# Reading the interface between a minibinder and an arginine repressor

The target is the arginine repressor from Clostridia: MKSKRQQEILRLIAKYDIDTQEELRAKLAENGFNATQATVSRDMRDLKIIKSSGSDGRYKYVFQEPVNDAKLQTRYAKVLREAVKAVDVAIQLVVVNVYMGMAGAAAVAIDSLALEGVVGSIAGEDTLIVITKDNVSAERVCSFIKEAIK

The starting design is a 70-residue minibinder: SNSIRKYRLTITVTLKNGAEFVQILVLDADAKENTMYDLQTAAGFYADDFADKVEKEGEVKSVIRILEKL

Here is the predicted structure of the unmutated complex.
Amino acid sequence: MKSKRQQEILRLIAKYDIDTQEELRAKLAENGFNATQATVSRDMRDLKIIKSSGSDGRYKYVFQEPVNDAKLQTRYAKVLREAVKAVDVAIQLVVVNVYMGMAGAAAVAIDSLALEGVVGSIAGEDTLIVITKDNVSAERVCSFIKEAIK
Amino acid sequence: SNSIRKYRLTITVTLKNGAEFVQILVLDADAKENTMYDLQTAAGFYADDFADKVEKEGEVKSVIRILEKL
């Protein structure tokens, strides 16, 4: 169930071509929702909001759309290269060992790539667990990450 | 009581030609509501925002972020 603030986020990104956290937070405040940057970012993660190409050639935040921009896909793969120390499979789980403090950035990158078969993820300080539908999906995600971090 | 916590986020974007661009900003979090995961998520989004801006100057090689409690 979406909160009133989360519903407002969806309304704002549908109405405006918003491409930065600063702009989104400012528009939320204008509409009576004052929240920390950490809260706004948590809401965006929970809603699975990602960047995509907008109508004016700039990026924009979108809801329930796949990433359709090769530069963004390349950037998120590079984020994984910088964050990931090791990756392995435990049946339907992909265990991603990350450098300290980078688990959130890695989680955002994984969510933004919208990989097939991913159900969700949980991050600790140095580990990201990606939950997939089945072992085949986990192997595919693991292979993708291994290829990205080469 | 004051449950707001502040963190310094340093973002370094390096272009393939070797140029480096640095942004330093302050992120806030509510200790009663937010986790470190929420804060790390914010760091990721803000780093993407800066990388978008820097991308206009050339092809991005890497984006590094450091988060420090104030």

The site combines a helical stretch of the target, from Q37 to R45, with a basic patch formed by K51, R75 and K78. The binder lays its first helix across both, helped by neighbouring strands and loops. All structures and binding outcomes here come from computation, not measurement.

Mutations always refer to the binder. Each design is compared with the working design, the best so far.

## 1. Y37I and Y46R

In the binder's helix, Y37 rests against target R45, G104, A107 and A123, while Y46 touches target Q21 and hydrogen-bonds to Q37. Assume both are mutated. Is binding predicted to drop?

Yes, sharply, and the complex cannot be modelled reliably. Isoleucine may cover too little of the tyrosine's footprint, and arginine brings positive charge toward an already basic site.

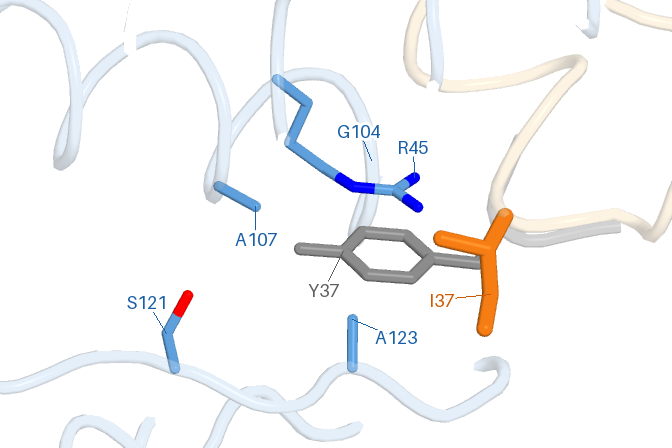
Y37I is overlaid on the earlier pose near target R45, G104, A107 and A123, with the old side chain gray, the new one orange and target residues blue. Here and below, any dashes link polar atoms that lie close in one sampled model; the text goes by what most predictions agree on, which may be fewer bonds.

## 2. D48E and R65N

Binder D48, in the helix, hydrogen-bonds to target Y76, and R65, in the third strand, leans on target A105. Do these mutations damage the interface?

No, they likely benefit binding, and both enter the working design. E48 forms a salt bridge with target R75 and touches V79. N65 hydrogen-bonds to the backbone of target M100 and G101, while binder D52 and E55 gain salt bridges to target K78. The longer acid and the removal of a bulky arginine may both help.

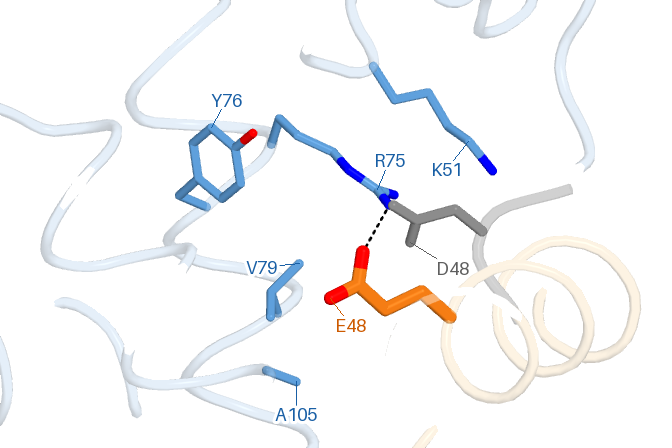
D48E is shown with target R75, Y76 and V79.

## 3. K53Y and V63K

Helix residue K53 only grazes target T20. V63, in the third strand, sits against target M102 and E82 and shares a backbone hydrogen bond with E82. What is the binding outcome?

Predicted binding is impaired. Y53 finds no lasting partner, and K63 loses the backbone bond and keeps only faint contact. A compact hydrophobic residue probably seats this strand better than lysine, even beside an acid.

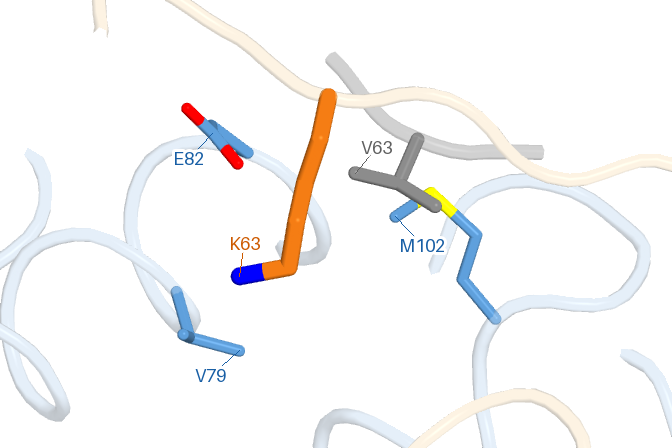
V63K is shown with target V79, E82 and M102.

## 4. N34I, A42P and E55T

Loop residue N34 hydrogen-bonds to target T36 and T39. In the helix, A42 brushes target Q37, A38 and S41, and E55 pairs with target K78. Does this variant weaken or strengthen the association?

It is predicted to weaken it greatly, leaving no dependable binding arrangement. Proline could disrupt the helix, while the other mutations remove hydrogen-bonding groups and a charge. Their effects cannot be separated.

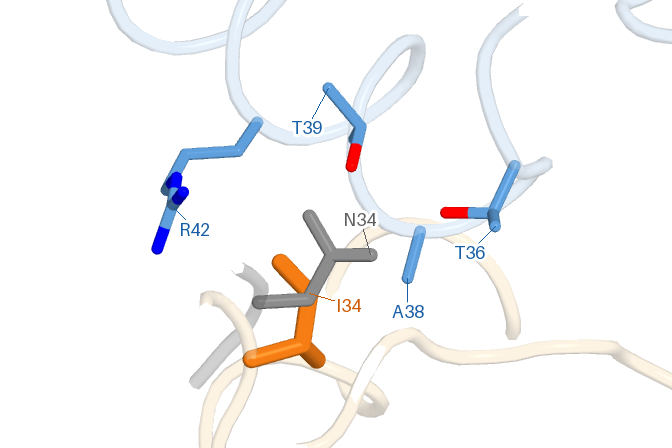
N34I is shown with target T36, A38, T39 and R42.

## 5. A29H and I64L

A29, in the second strand, lies at the fringe of target T36 and A38. I64, in the third, contacts target Y99 and M100. Is the binder improved by these mutations?

It appears not: predicted binding stays about level, and neither is kept. H29 skims target A38, and L64 still meets target Y99. Both positions seem to tolerate some change.

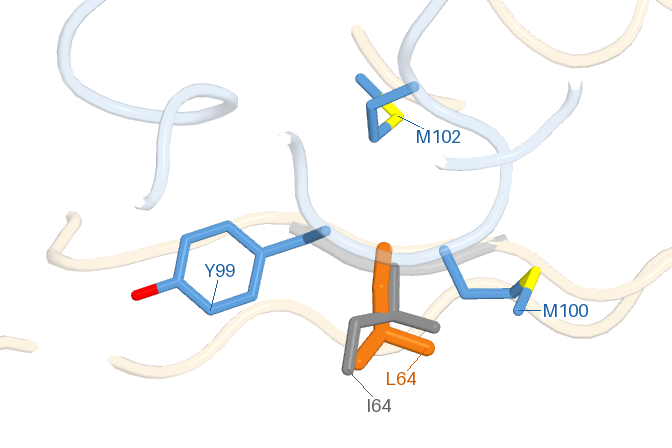
I64L is shown with target Y99, M100 and M102.

## 6. A47K, K53Q and E55V

Along the helix, A47 nestles against target M102, K53 grazes target T20, and E55 forms a salt bridge with target K78. Suppose all three are mutated. Is binding expected to fall?

Yes, by a large margin. None of the new side chains holds a steady target contact. Lysine probably suits the hydrophobic M102 contact poorly, and valine cannot pair with K78.

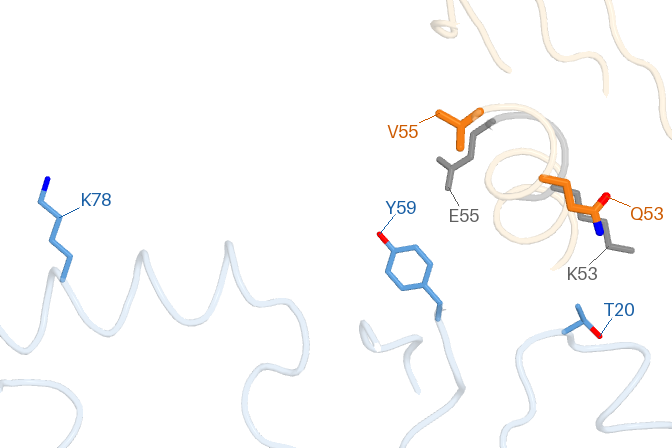
E55V and K53Q are shown with target T20, Y59 and K78.

## 7. D38T, D49Y and N65D

In the helix, D38 forms salt bridges with target R42 and R45, while D49 pairs with target K51 and hydrogen-bonds to Y61 and the Q21 backbone. Strand residue N65 bonds to target M100 and G101. Would these mutations harm the interface?

Yes, binding likely suffers severely, and the binder's placement becomes uncertain. Losing both helix acids is a plausible cause, since neither threonine nor tyrosine replaces their charge.

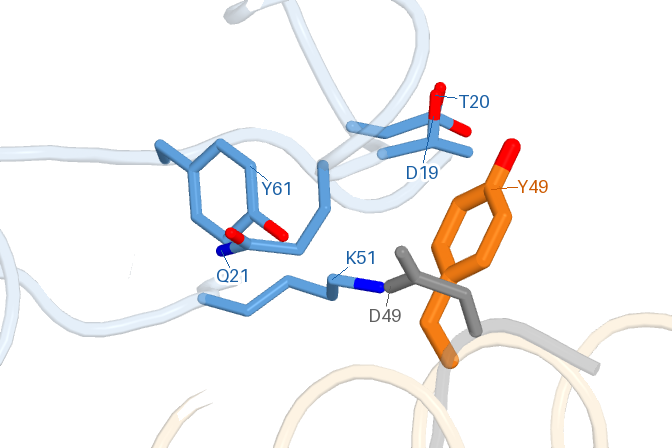
D49Y is overlaid on the earlier pose near target T20, Q21, K51 and Y61.

## 8. D28Q and N65R

D28, in the second strand, forms a salt bridge with target R25 and hydrogen bonds with Q37 and A38. N65 holds the target's M100–G101 loop. How does binding fare with these mutations?

It is predicted to be impaired. Q28 keeps its backbone hydrogen bonds but loses the salt bridge. R65, the starting residue restored, no longer bonds to the loop, and binder E48 loses target R75 and V79. Lost charge at 28 and extra bulk at 65 could each contribute.

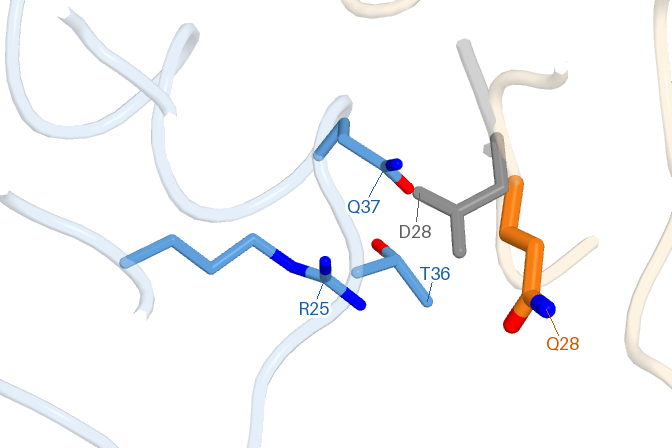
D28Q is shown with target R25, T36 and Q37.

## 9. A47P and V60F

Helix residue A47 touches target M102, and loop residue V60 lies against target E82. Does this pair of mutations loosen or tighten the association?

The predicted association is far weaker, with no trustworthy model of the complex. Proline lacks the backbone NH that a helix relies on, and phenylalanine may also crowd target E82.

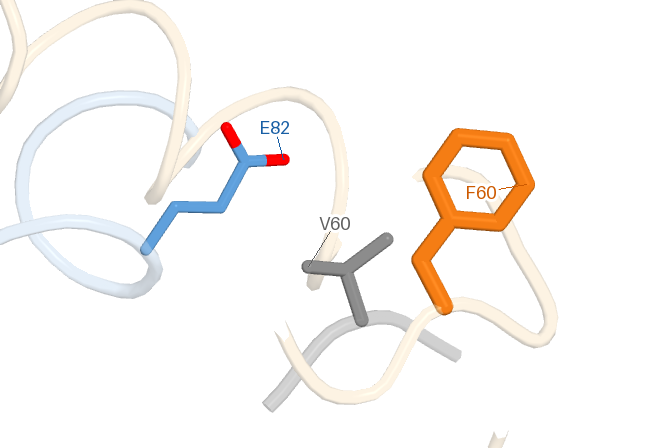
V60F is overlaid on the earlier pose beside target E82.

## 10. E33I and D52E

Loop residue E33 pairs with target R42 and hydrogen-bonds to T39. Helix residue D52 rests on target Y59 and forms salt bridges with K51, R75 and K78. Do these mutations make a better binder?

It appears not: predicted binding worsens greatly, and no clear binding mode emerges. Isoleucine cannot form the R42 salt bridge. D52E preserves charge, but its extra length might fit the basic patch less well.

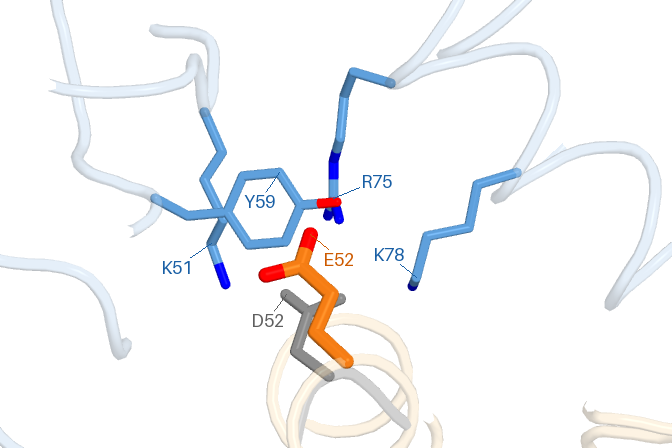
D52E is overlaid on the earlier pose near target K51, Y59, R75 and K78.

## 11. A42N and A51R

Both helix alanines make only glancing contact, A42 with target Q37, A38 and S41, and A51 with target E82. If both are replaced, is binding predicted to drop?

Yes, steeply. N42 adds a hydrogen bond to target S41 and R51 a salt bridge to target E82, but that arginine also lies near the positive target residues R75 and K78. Binder D52 loses its bridge to K78. Repulsion, perhaps with crowding at 42, seems to outweigh the new contacts.

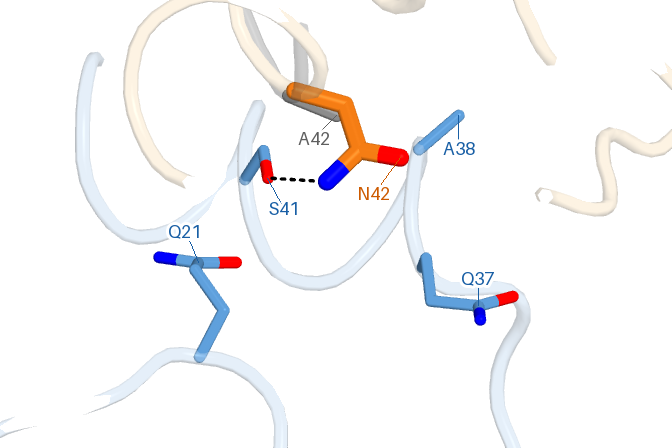
A42N is shown with target Q21, Q37, A38 and S41.

## 12. L27I, L39F and Y46H

Strand residue L27 contacts target Q37. In the helix, L39 skims target A38, and Y46 lies against target Q21 and Q37. Do these mutations hurt the interface?

Yes, binding likely suffers. The new residues keep the same neighbours, and H46 even hydrogen-bonds to target Q37, so local contacts do not explain the result. Lost contacts with target M102 and V79 elsewhere hint that the helix shifts.

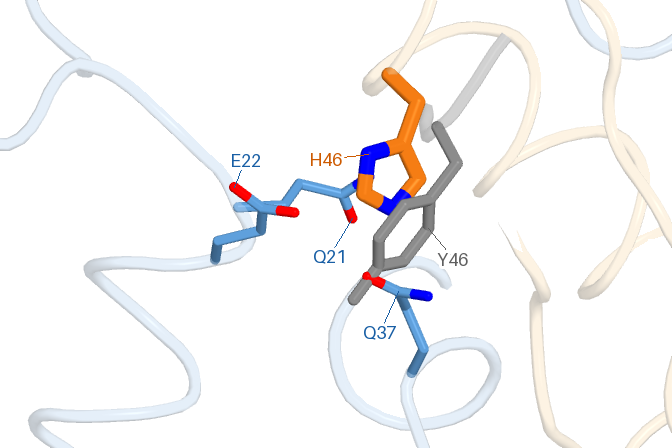
Y46H is shown with target Q21, E22 and Q37.

## 13. E48N and D49R

These adjacent helix acids form salt bridges, E48 with target R75 and D49 with target K51. What happens to binding when both are mutated?

Predicted binding is heavily impaired, and the binder cannot be placed with confidence. Neutralising one acid and reversing the other's charge probably turns attraction to the basic patch into repulsion.

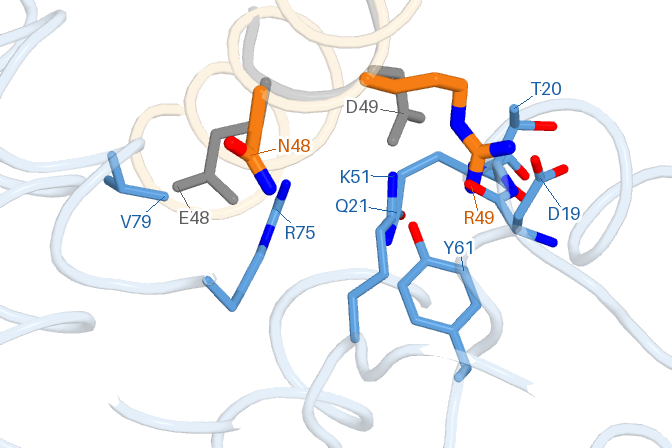
D49R and E48N are overlaid on the earlier pose near target K51, Y61, R75 and V79.

## 14. D28P, D38N and A42F

Strand residue D28 engages target R25, Q37 and A38. In the helix, D38 pairs with target R42 and R45, and A42 sits near target S41. Does this variant strengthen or weaken the association?

It is predicted to weaken it drastically, with no reliable complex to inspect. Neither P28 nor N38 can form salt bridges, proline may disturb the strand's backbone bonding, and F42 may be too large.

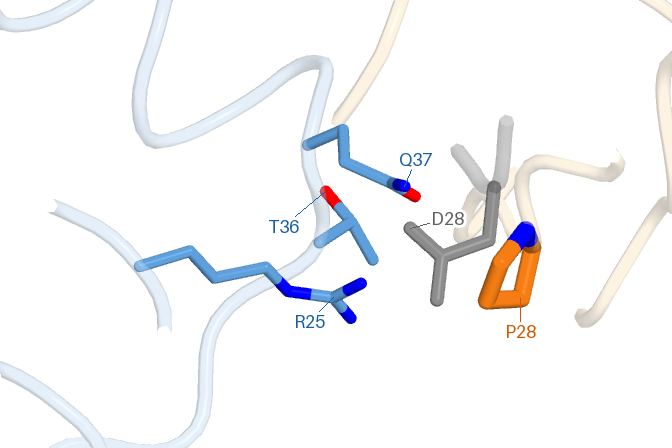
D28P is overlaid on the earlier pose near target R25, T36 and Q37.

## 15. D38P, A42S and I66W

Besides pairing with the target's arginines, D38 touches target A38, which A42 also brushes. I66, in the third strand, just reaches target M100. Is the binder improved by this combination?

Apparently not: predicted binding is much worse, and the bound arrangement is unresolved. D38P is a likely contributor, since it removes the charge and may strain the helix, but it is not tested alone.

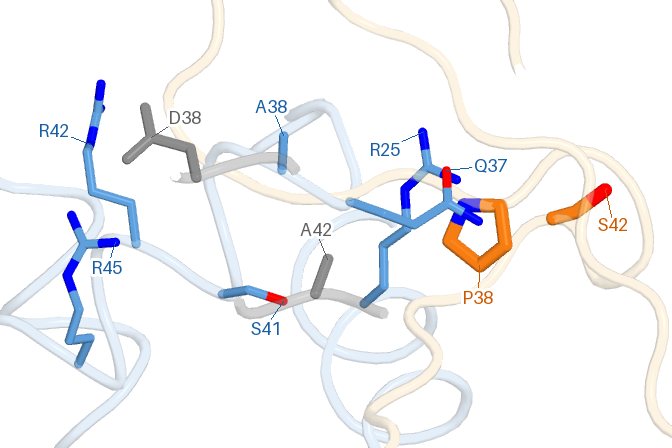
D38P and A42S are overlaid on the earlier pose near target A38, S41, R42 and R45.

## 16. D28E, Y46N and N65A

Binder D28 pairs with target R25, Y46 covers target Q21 and Q37, and N65 bonds to target M100 and G101. Assume all three mutations are introduced. Is binding predicted to drop?

No, it is predicted to rise, and all three are kept. E28 preserves the R25 salt bridge and bonds backbone to backbone with target Q37 and A38. N46 hydrogen-bonds to target Q21. A65 retains the backbone bond to target M100, suggesting that the asparagine side chain is dispensable there. No single mutation can be credited.

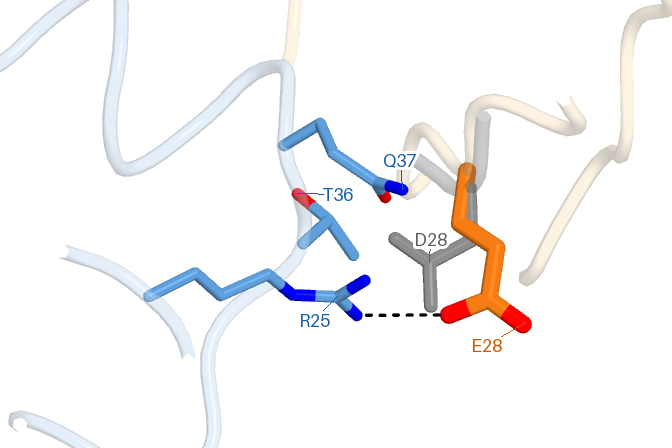
D28E is shown with target R25, T36 and Q37.

## What this target wants from a binder

Design 16 is the best overall. It differs from the start by D28E, Y46N, D48E and R65A, and is predicted to bind better, through a confidently modelled interface.

Its sequence is: SNSIRKYRLTITVTLKNGAEFVQILVLEADAKENTMYDLQTAAGFNAEDFADKVEKEGEVKSVIAILEKL

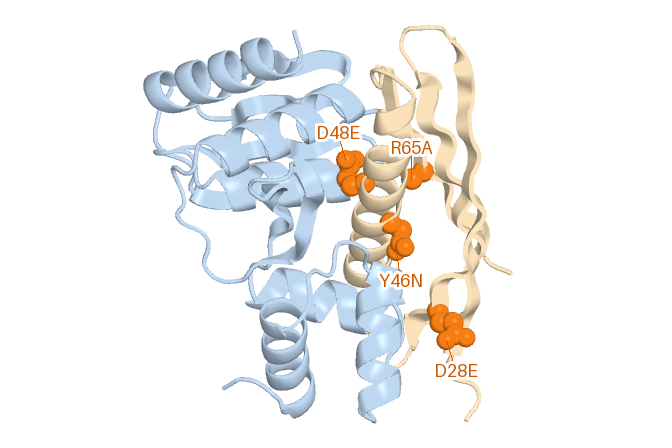
The final complex shows the target in pale blue and the binder in pale orange, with side chains that differ from the start as orange spheres.

Since mutations always come in groups here, preferences at single positions are inferences. Above all, the predictions favor an acidic binder face: aspartate or glutamate at 28 for target R25, E33 and D38 for target R42, D38 also for R45, and D49, D52 and E55 for the target's K51, R75 and K78 patch. Glutamate at 48 also fits, though in the final model it touches target V79 without the R75 salt bridge.

Among these charges, binder Y37 and T41 lie against target R45, and F45 against target Q21, S41 and M44, although T41 and F45 are never varied. Asparagines at binder positions 34 and 46 supply hydrogen bonds. The predictions also favor alanine at 42 and 47, valine at 63, and a small residue at 65 that lets the backbone meet target M100.

They disfavor added positive charge near the basic patch, loss of the paired acids, bulky replacements for the interface alanines, and proline in the binding helix or second strand.